A binder for this site on TsaE, the tRNA threonylcarbamoyladenosine biosynthesis protein from Algoriphagus, has to cover a largely helical surface where glutamates sit among hydrophobic side chains. Burying the greasy parts is favorable, but the charged groups beside them need new partners wherever they lose water.

Target sequence: MDQIQEAAHQVIGVAGEEKIWIFQGQMGAGKTTLIKALAGEMGVKDQVSSPTFGIVNEYSTLTGPKIYHFDFYRLDDPTEALDIGIEEYFYSGEYCWIEWAEKIAEFIPEDFLLIRISSNSDQSRAITIQHSKDVN

Starting nanobody: EVQLVESGGGLVQPGGSLTLSCAASGFTISTYSMAWYRQAPGKKRELVAGIKSNGYTIYMDSVKGRFTISRDNAKNSVYLQMNSLRAEDTAVYYCATTNISPDSLGRVWGQGTLVTVSS

The predicted pose of the binder on its target:
Amino acid sequence: MDQIQEAAHQVIGVAGEEKIWIFQGQMGAGKTTLIKALAGEMGVKDQVSSPTFGIVNEYSTLTGPKIYHFDFYRLDDPTEALDIGIEEYFYSGEYCWIEWAEKIAEFIPEDFLLIRISSNSDQSRAITIQHSKDVN
Amino acid sequence: EVQLVESGGGLVQPGGSLTLSCAASGFTISTYSMAWYRQAPGKKRELVAGIKSNGYTIYMDSVKGRFTISRDNAKNSVYLQMNSLRAEDTAVYYCATTNISPDSLGRVWGQGTLVTVSS
Repeated sequence: MDQIQEAAHQVIGVAGEEKIWIFQGQMGAGKTTLIKALAGEMGVKDQVSSPTFGIVNEYSTLTGPKIYHFDFYRLDDPTEALDIGIEEYFYSGEYCWIEWAEKIAEFIPEDFLLIRISSNSDQSRAITIQHSKDVN
Repeated sequence: EVQLVESGGGLVQPGGSLTLSCAASGFTISTYSMAWYRQAPGKKRELVAGIKSNGYTIYMDSVKGRFTISRDNAKNSVYLQMNSLRAEDTAVYYCATTNISPDSLGRVWGQGTLVTVSS
């Protein structure tokens, strides 16, 4: 889809040095579709899908940092994030692409990129990109 | 004006106790998730404990069983009861909101209160 590839290009162009990327949107809003497009732009060869039981998938990029892809949808207790060593991931210097970050908001670093996907009534999508540091 | 103000820090000997308070003004905490963070010299600010708007509590392993977070929505305040204090608990303690909101991405932070645990 041409628009999803253009959106992925814009996210990468705006991201700068941010390694923590939060994907916000309702179930079925297109978060994973955008993540697949982003991974393609960064040269990921791995199969990209939402993590199911492990909470996190790891992807290799061609020449840059790894990508840790998190989906906290099924997380009921935020302290379960501690069991997987979430702070080691978030402070590793690798990309952390996070779906459903609200579940573990207390663990999110101060600096991040927020990518919001919303559905309009006509089934179109709106994507906004904000740096956390721009809120001040 | 939105503000969080911490108080209750001080010098305490190992094994001692302190109660930290965080008073909010300019907004009502009842719908907010709140947390205490701390920053020791030369280290990154780290989560200590959190309390969701529904009362659910979160503790880091280093403080679990020794620290208790609580909230009093009527007093618009959050508290951290710290027992069995250790030297490694020495830090500036900060209160913060932890919501991720489309209208506000940044946390509201307090100024911090210093806790020194020393014999």

All structures and outcomes here were computed, and none was measured experimentally. Numbering is sequential along each chain, with no antibody scheme.

In the starting model, target E106 was surrounded by binder Y37, L47, K52, I58 and T98. The binder's CDR2 lay against target P78, its framework R45 formed a salt bridge with target E110, and its CDR3 reached target I22, A105 and R116. This design was the first lead.

The first variant, R107H in CDR3, gave a large predicted loss. Binder R107 had hydrogen bonded to the backbone of target A105 and I108. Histidine is shorter and mostly neutral, so it probably could not reproduce those bonds, although the variant had no reliable pose in which to check.

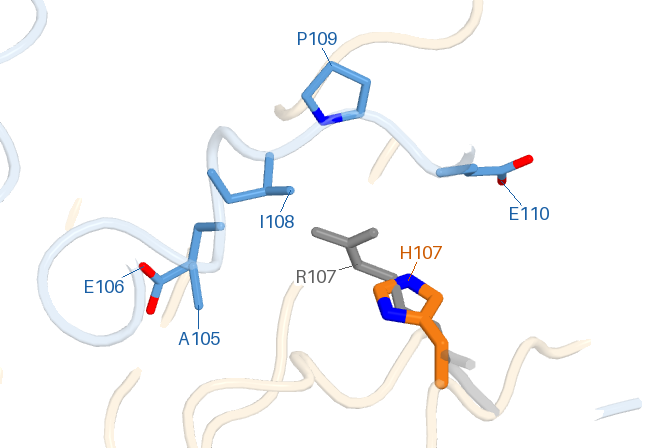
R107H overlaid on the earlier pose near target A105 and I108, with the old side chain gray, the new one orange and target residues blue. Here and below, any dashes link polar atoms that lie close in one sampled model; the text goes by what most predictions agree on, which may be fewer bonds.

For R107L, the predicted effect was strongly negative. Leucine has no side-chain donor to offer the backbone of target A105 and I108, and again the binder could not be placed with confidence.

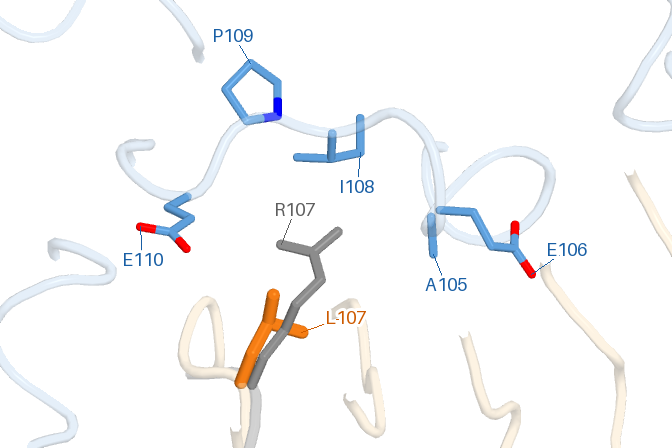
R107L overlaid on the earlier pose near target A105, I108 and E110.

K52R in CDR2 was predicted to improve binding and became the current lead. The lysine had rested against target E106 and formed a salt bridge with it. Arginine kept the bridge and added a hydrogen bond to the backbone of target K103, plausibly because its broad guanidinium group can serve two partners. Elsewhere, binder M60 gained contact with target F107, while binder Y56 lost its hydrogen bond to target D77.

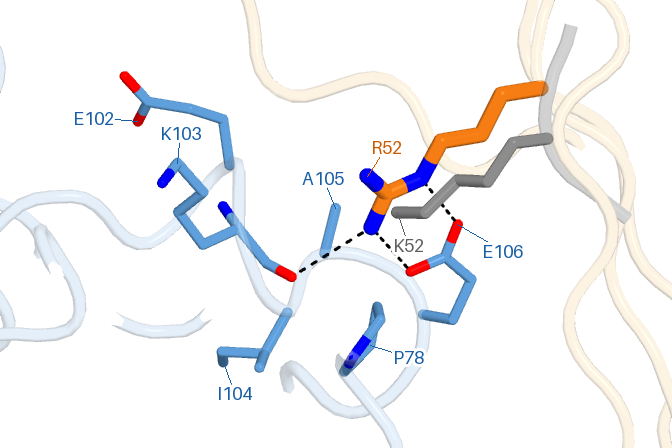
K52R with target P78, K103 and E106.

Y56F/L105D, made on that lead, produced a large predicted loss. Binder Y56 in CDR2 had leaned on target P78, while binder L105 in CDR3 only grazed target V135 and N136. One change removed a hydroxyl and the other brought negative charge toward an already acidic site. The charge is a plausible culprit, but with two changes and no dependable pose, the cause stayed open.

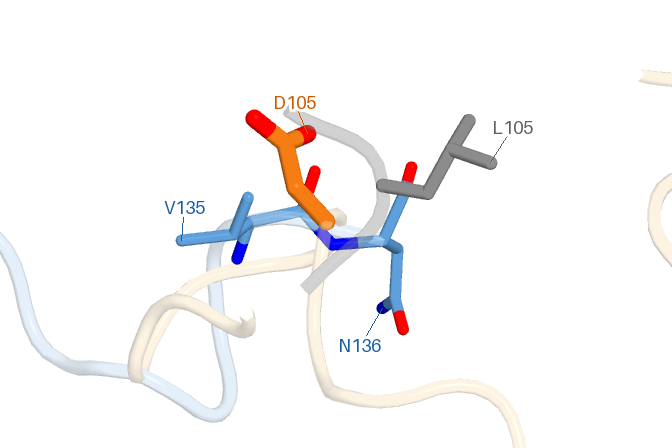
L105D overlaid on the earlier pose near target V135 and N136.

Y56I/N99S brought a predicted gain, and both changes joined K52R in the current lead. Isoleucine lay against target P78 as tyrosine had, so that contact needed no aromatic ring. In CDR3, N99 had lacked a steady partner, whereas serine just brushed target E102.

Nearby, binder R52, I58 and I100 gained packing against target P78, T79 and E102, respectively. Binder I100 gave up contact with target A105 and a backbone hydrogen bond to target Q24, and binder W109 lost a hydrogen bond to target E110. The loops may have settled into a better fit, though neither change could be credited alone.

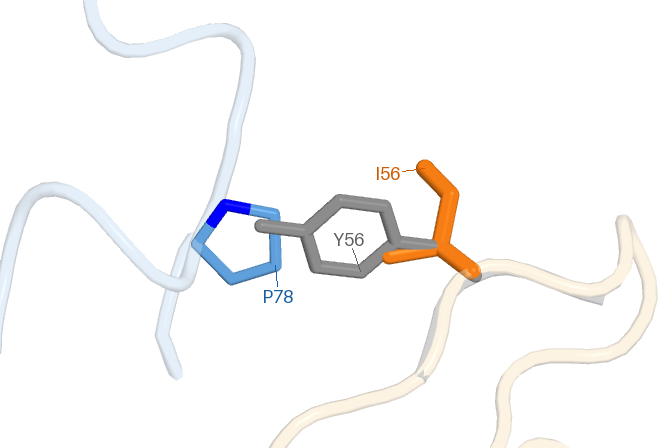
Y56I beside target P78, with the old binder overlaid on the new pose.

L105F was predicted to impair binding. The binder's leucine had only skimmed target N136, while phenylalanine reached a hydrophobic patch of target F112, L114 and V135. Meanwhile, binder I100 lost its packing against target I22, A101 and F112. The ring may have shifted CDR3, and its extra contacts brought no net benefit.

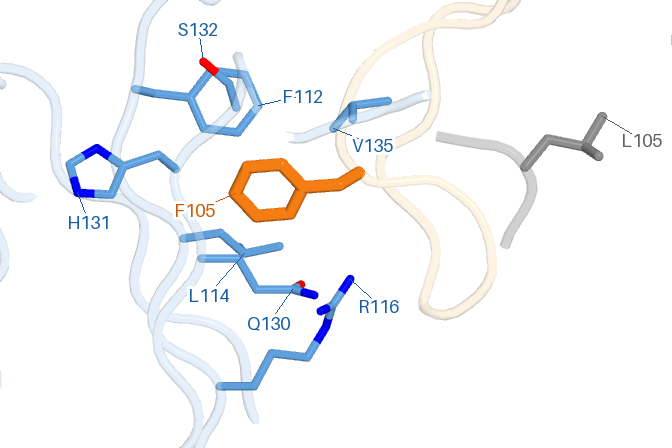
L105F near target F112, L114 and V135, with the old binder overlaid on the new pose.

G106T in CDR3 left predicted binding about the same and was not kept. Glycine had made no steady contact, and threonine rested on target V135. Binder I100 lost the same contacts as with L105F, so those losses alone did not explain why the phenylalanine fared worse.

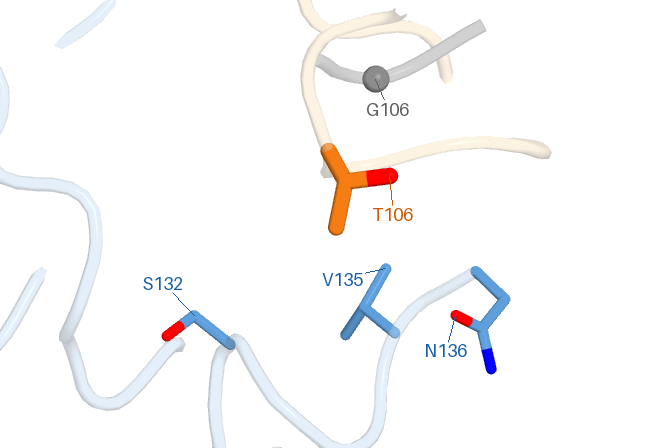
G106T with target S132, V135 and N136.

With S33I in CDR1, the predicted effect was negative. Serine had scarcely reached target E106, whereas isoleucine packed against it. Binder I100 lost target F112, and binder P102 lost target L114 and V135. Added bulk may have nudged CDR3 away, and a hydrocarbon offers a carboxylate nothing in place of water.

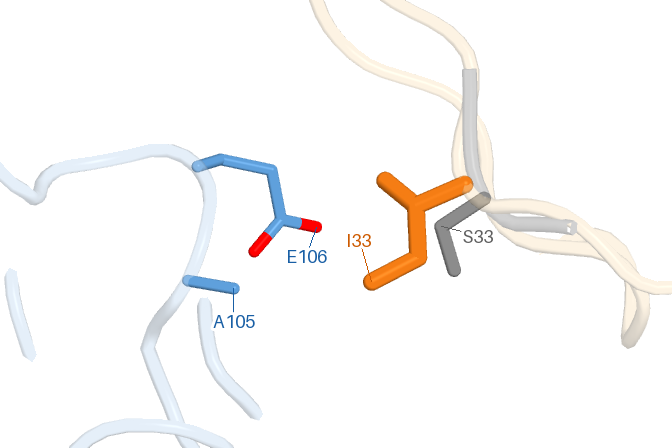
S33I with target A105 and E106.

R52Y/T57Y in CDR2 was predicted to impair binding severely. Binder R52 had engaged target P78, the K103 backbone and E106, while binder T57 made only glancing contact with target T79. No trustworthy pose emerged. Tyrosine cannot form the salt bridge, a likely cost, but the bulky ring at binder position 57 could also have contributed.

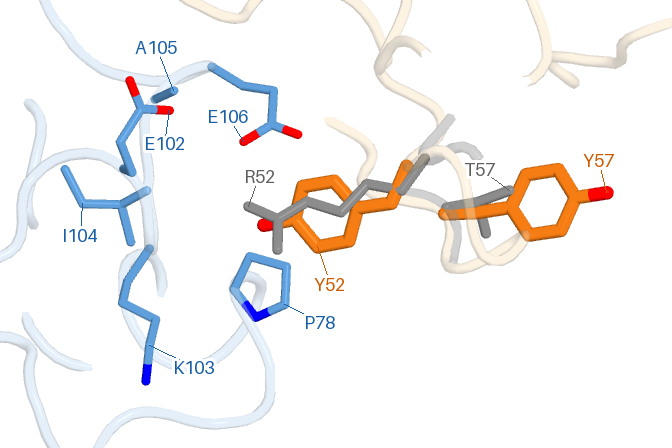
R52Y/T57Y overlaid on the earlier pose near target P78, K103 and E106.

R52K/S99T resulted in a large predicted loss. Lysine kept the packing on target P78 and the bridge to target E106, but hydrogen bonded to the target backbone at E102 instead of K103. Threonine lacked the serine's light touch on target E102. Binder I100 lost packing against target I22, E102 and I108, although binder L105 gained target L114, Q130 and V135. This agreed with the earlier preference for arginine, but threonine's extra methyl group might also have disturbed CDR3.

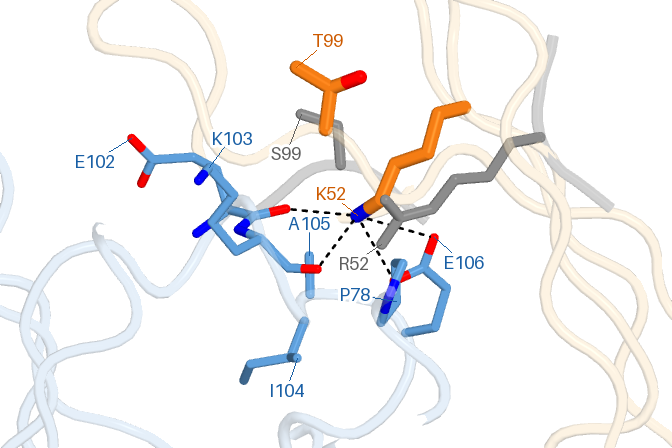
R52K/S99T with target P78, E102, K103 and E106.

The predicted effect of R52Q/I100E was strongly negative. Glutamine removed the positive charge that had paired with target E106. Binder I100 had nestled among target I22, A101, E102, I108 and F112, with a backbone hydrogen bond to E102, and a glutamate there would face mostly nonpolar neighbors and a like charge. Either change could explain why no convincing pose was found.

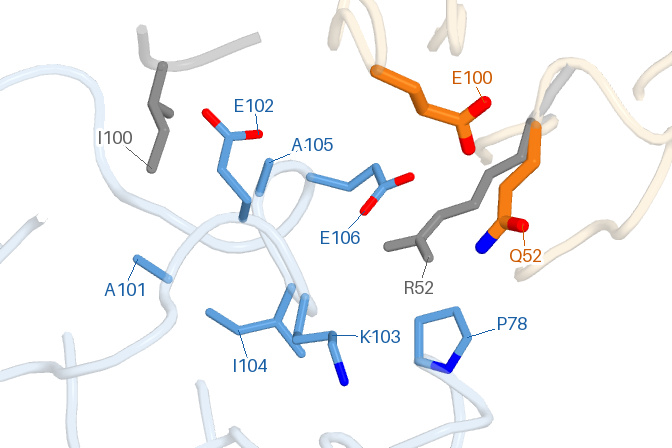
R52Q/I100E overlaid on the earlier pose near target A101, E102 and E106.

T98K in CDR3 led to a large predicted loss. Threonine had sat against target E106, so lysine could in principle have added a salt bridge. That glutamate was already enclosed and paired with binder R52, however, and perhaps had no room for another long cation. The variant's pose was too uncertain to confirm this.

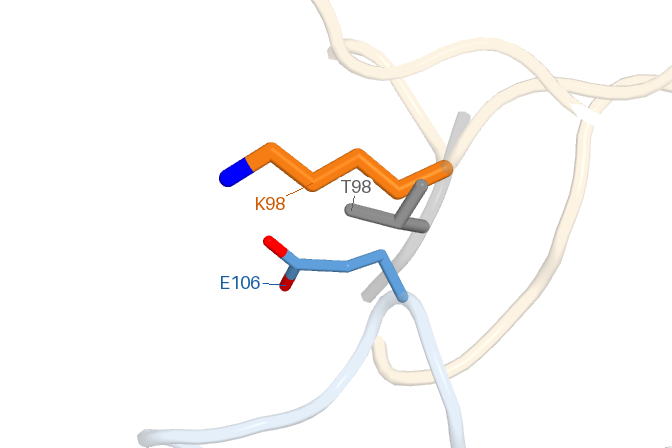
T98K with target E106.

R107A was predicted to impair binding greatly. Alanine removed the group that bonded to the backbone of target A105 and I108, and the binder had no well-defined placement. Since such a small residue is unlikely to clash, the missing interactions seemed the better explanation at this position.

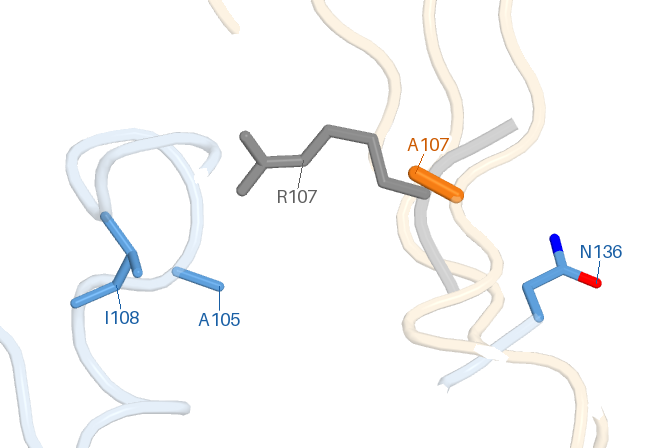
R107A overlaid on the earlier pose near target A105, I108 and N136.

For I58S in CDR2, the outcome was a large predicted loss. Isoleucine had spanned target P78, T79, E106 and F107, linking two helical stretches. Small, polar serine would presumably leave that space unfilled, although there was no reliable pose to show it.

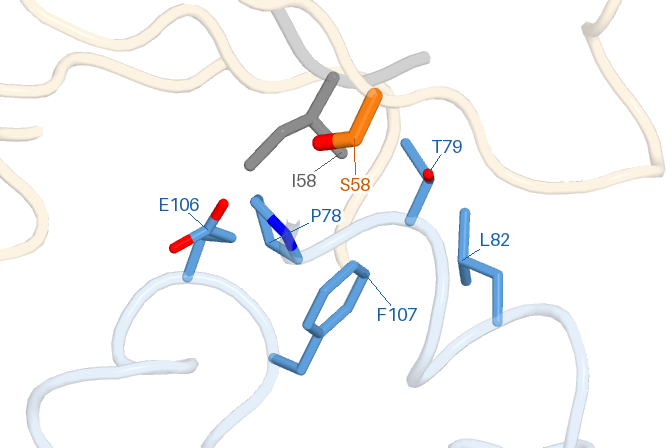
I58S with target P78, T79, E106 and F107.

R107V had a strongly negative predicted effect. The complex could not be modelled confidently, and valine's short, nonpolar side chain cannot hydrogen bond to target A105 or I108. Together with histidine, leucine and alanine, it suggested that the position depended on arginine's combination of reach, donors and charge.

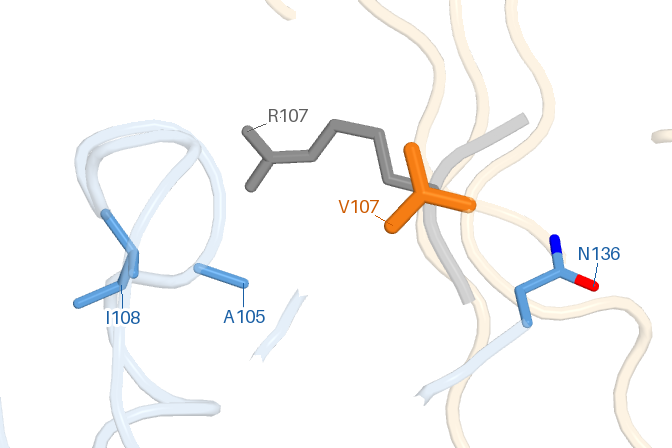
R107V overlaid on the earlier pose near target A105 and I108.

The best design overall was K52R/Y56I/N99S, a large predicted gain over the start, with an interface modelled at moderate confidence.

Final sequence: EVQLVESGGGLVQPGGSLTLSCAASGFTISTYSMAWYRQAPGKKRELVAGIRSNGITIYMDSVKGRFTISRDNAKNSVYLQMNSLRAEDTAVYYCATTSISPDSLGRVWGQGTLVTVSS

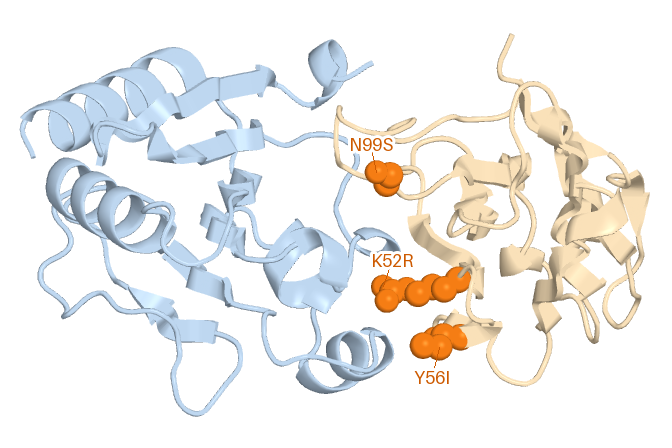
The whole final complex, with the target pale blue, the binder pale orange and the side chains changed by K52R/Y56I/N99S as orange spheres.

For this target, the predictions favored two binder arginines that reach the target's backbone: R52, bonding to K103 while pairing with E106, and R107, bonding to A105 and I108. They also favored hydrophobic bulk at binder position 58, between target P78 and F107, and probably at 100, against target I22 and F112, though 100 was never changed alone. Binder I56 and S99 were favored as a pair. The model also held salt bridges from binder R45 to target E110 and from binder D103 to target R116, plus framework contacts through binder Y37, K44, L47, M60 and W109, all untested.

The predictions argued against replacing either arginine, making binder position 58 small and polar, or adding bulk through S33I, T98K or L105F. New acids at binder positions 100 and 105 also looked risky, with the caveat that each came with a second change. Overall, they favored preserving the arginine bonds and the snug packing around target E106 over adding contacts at the rim.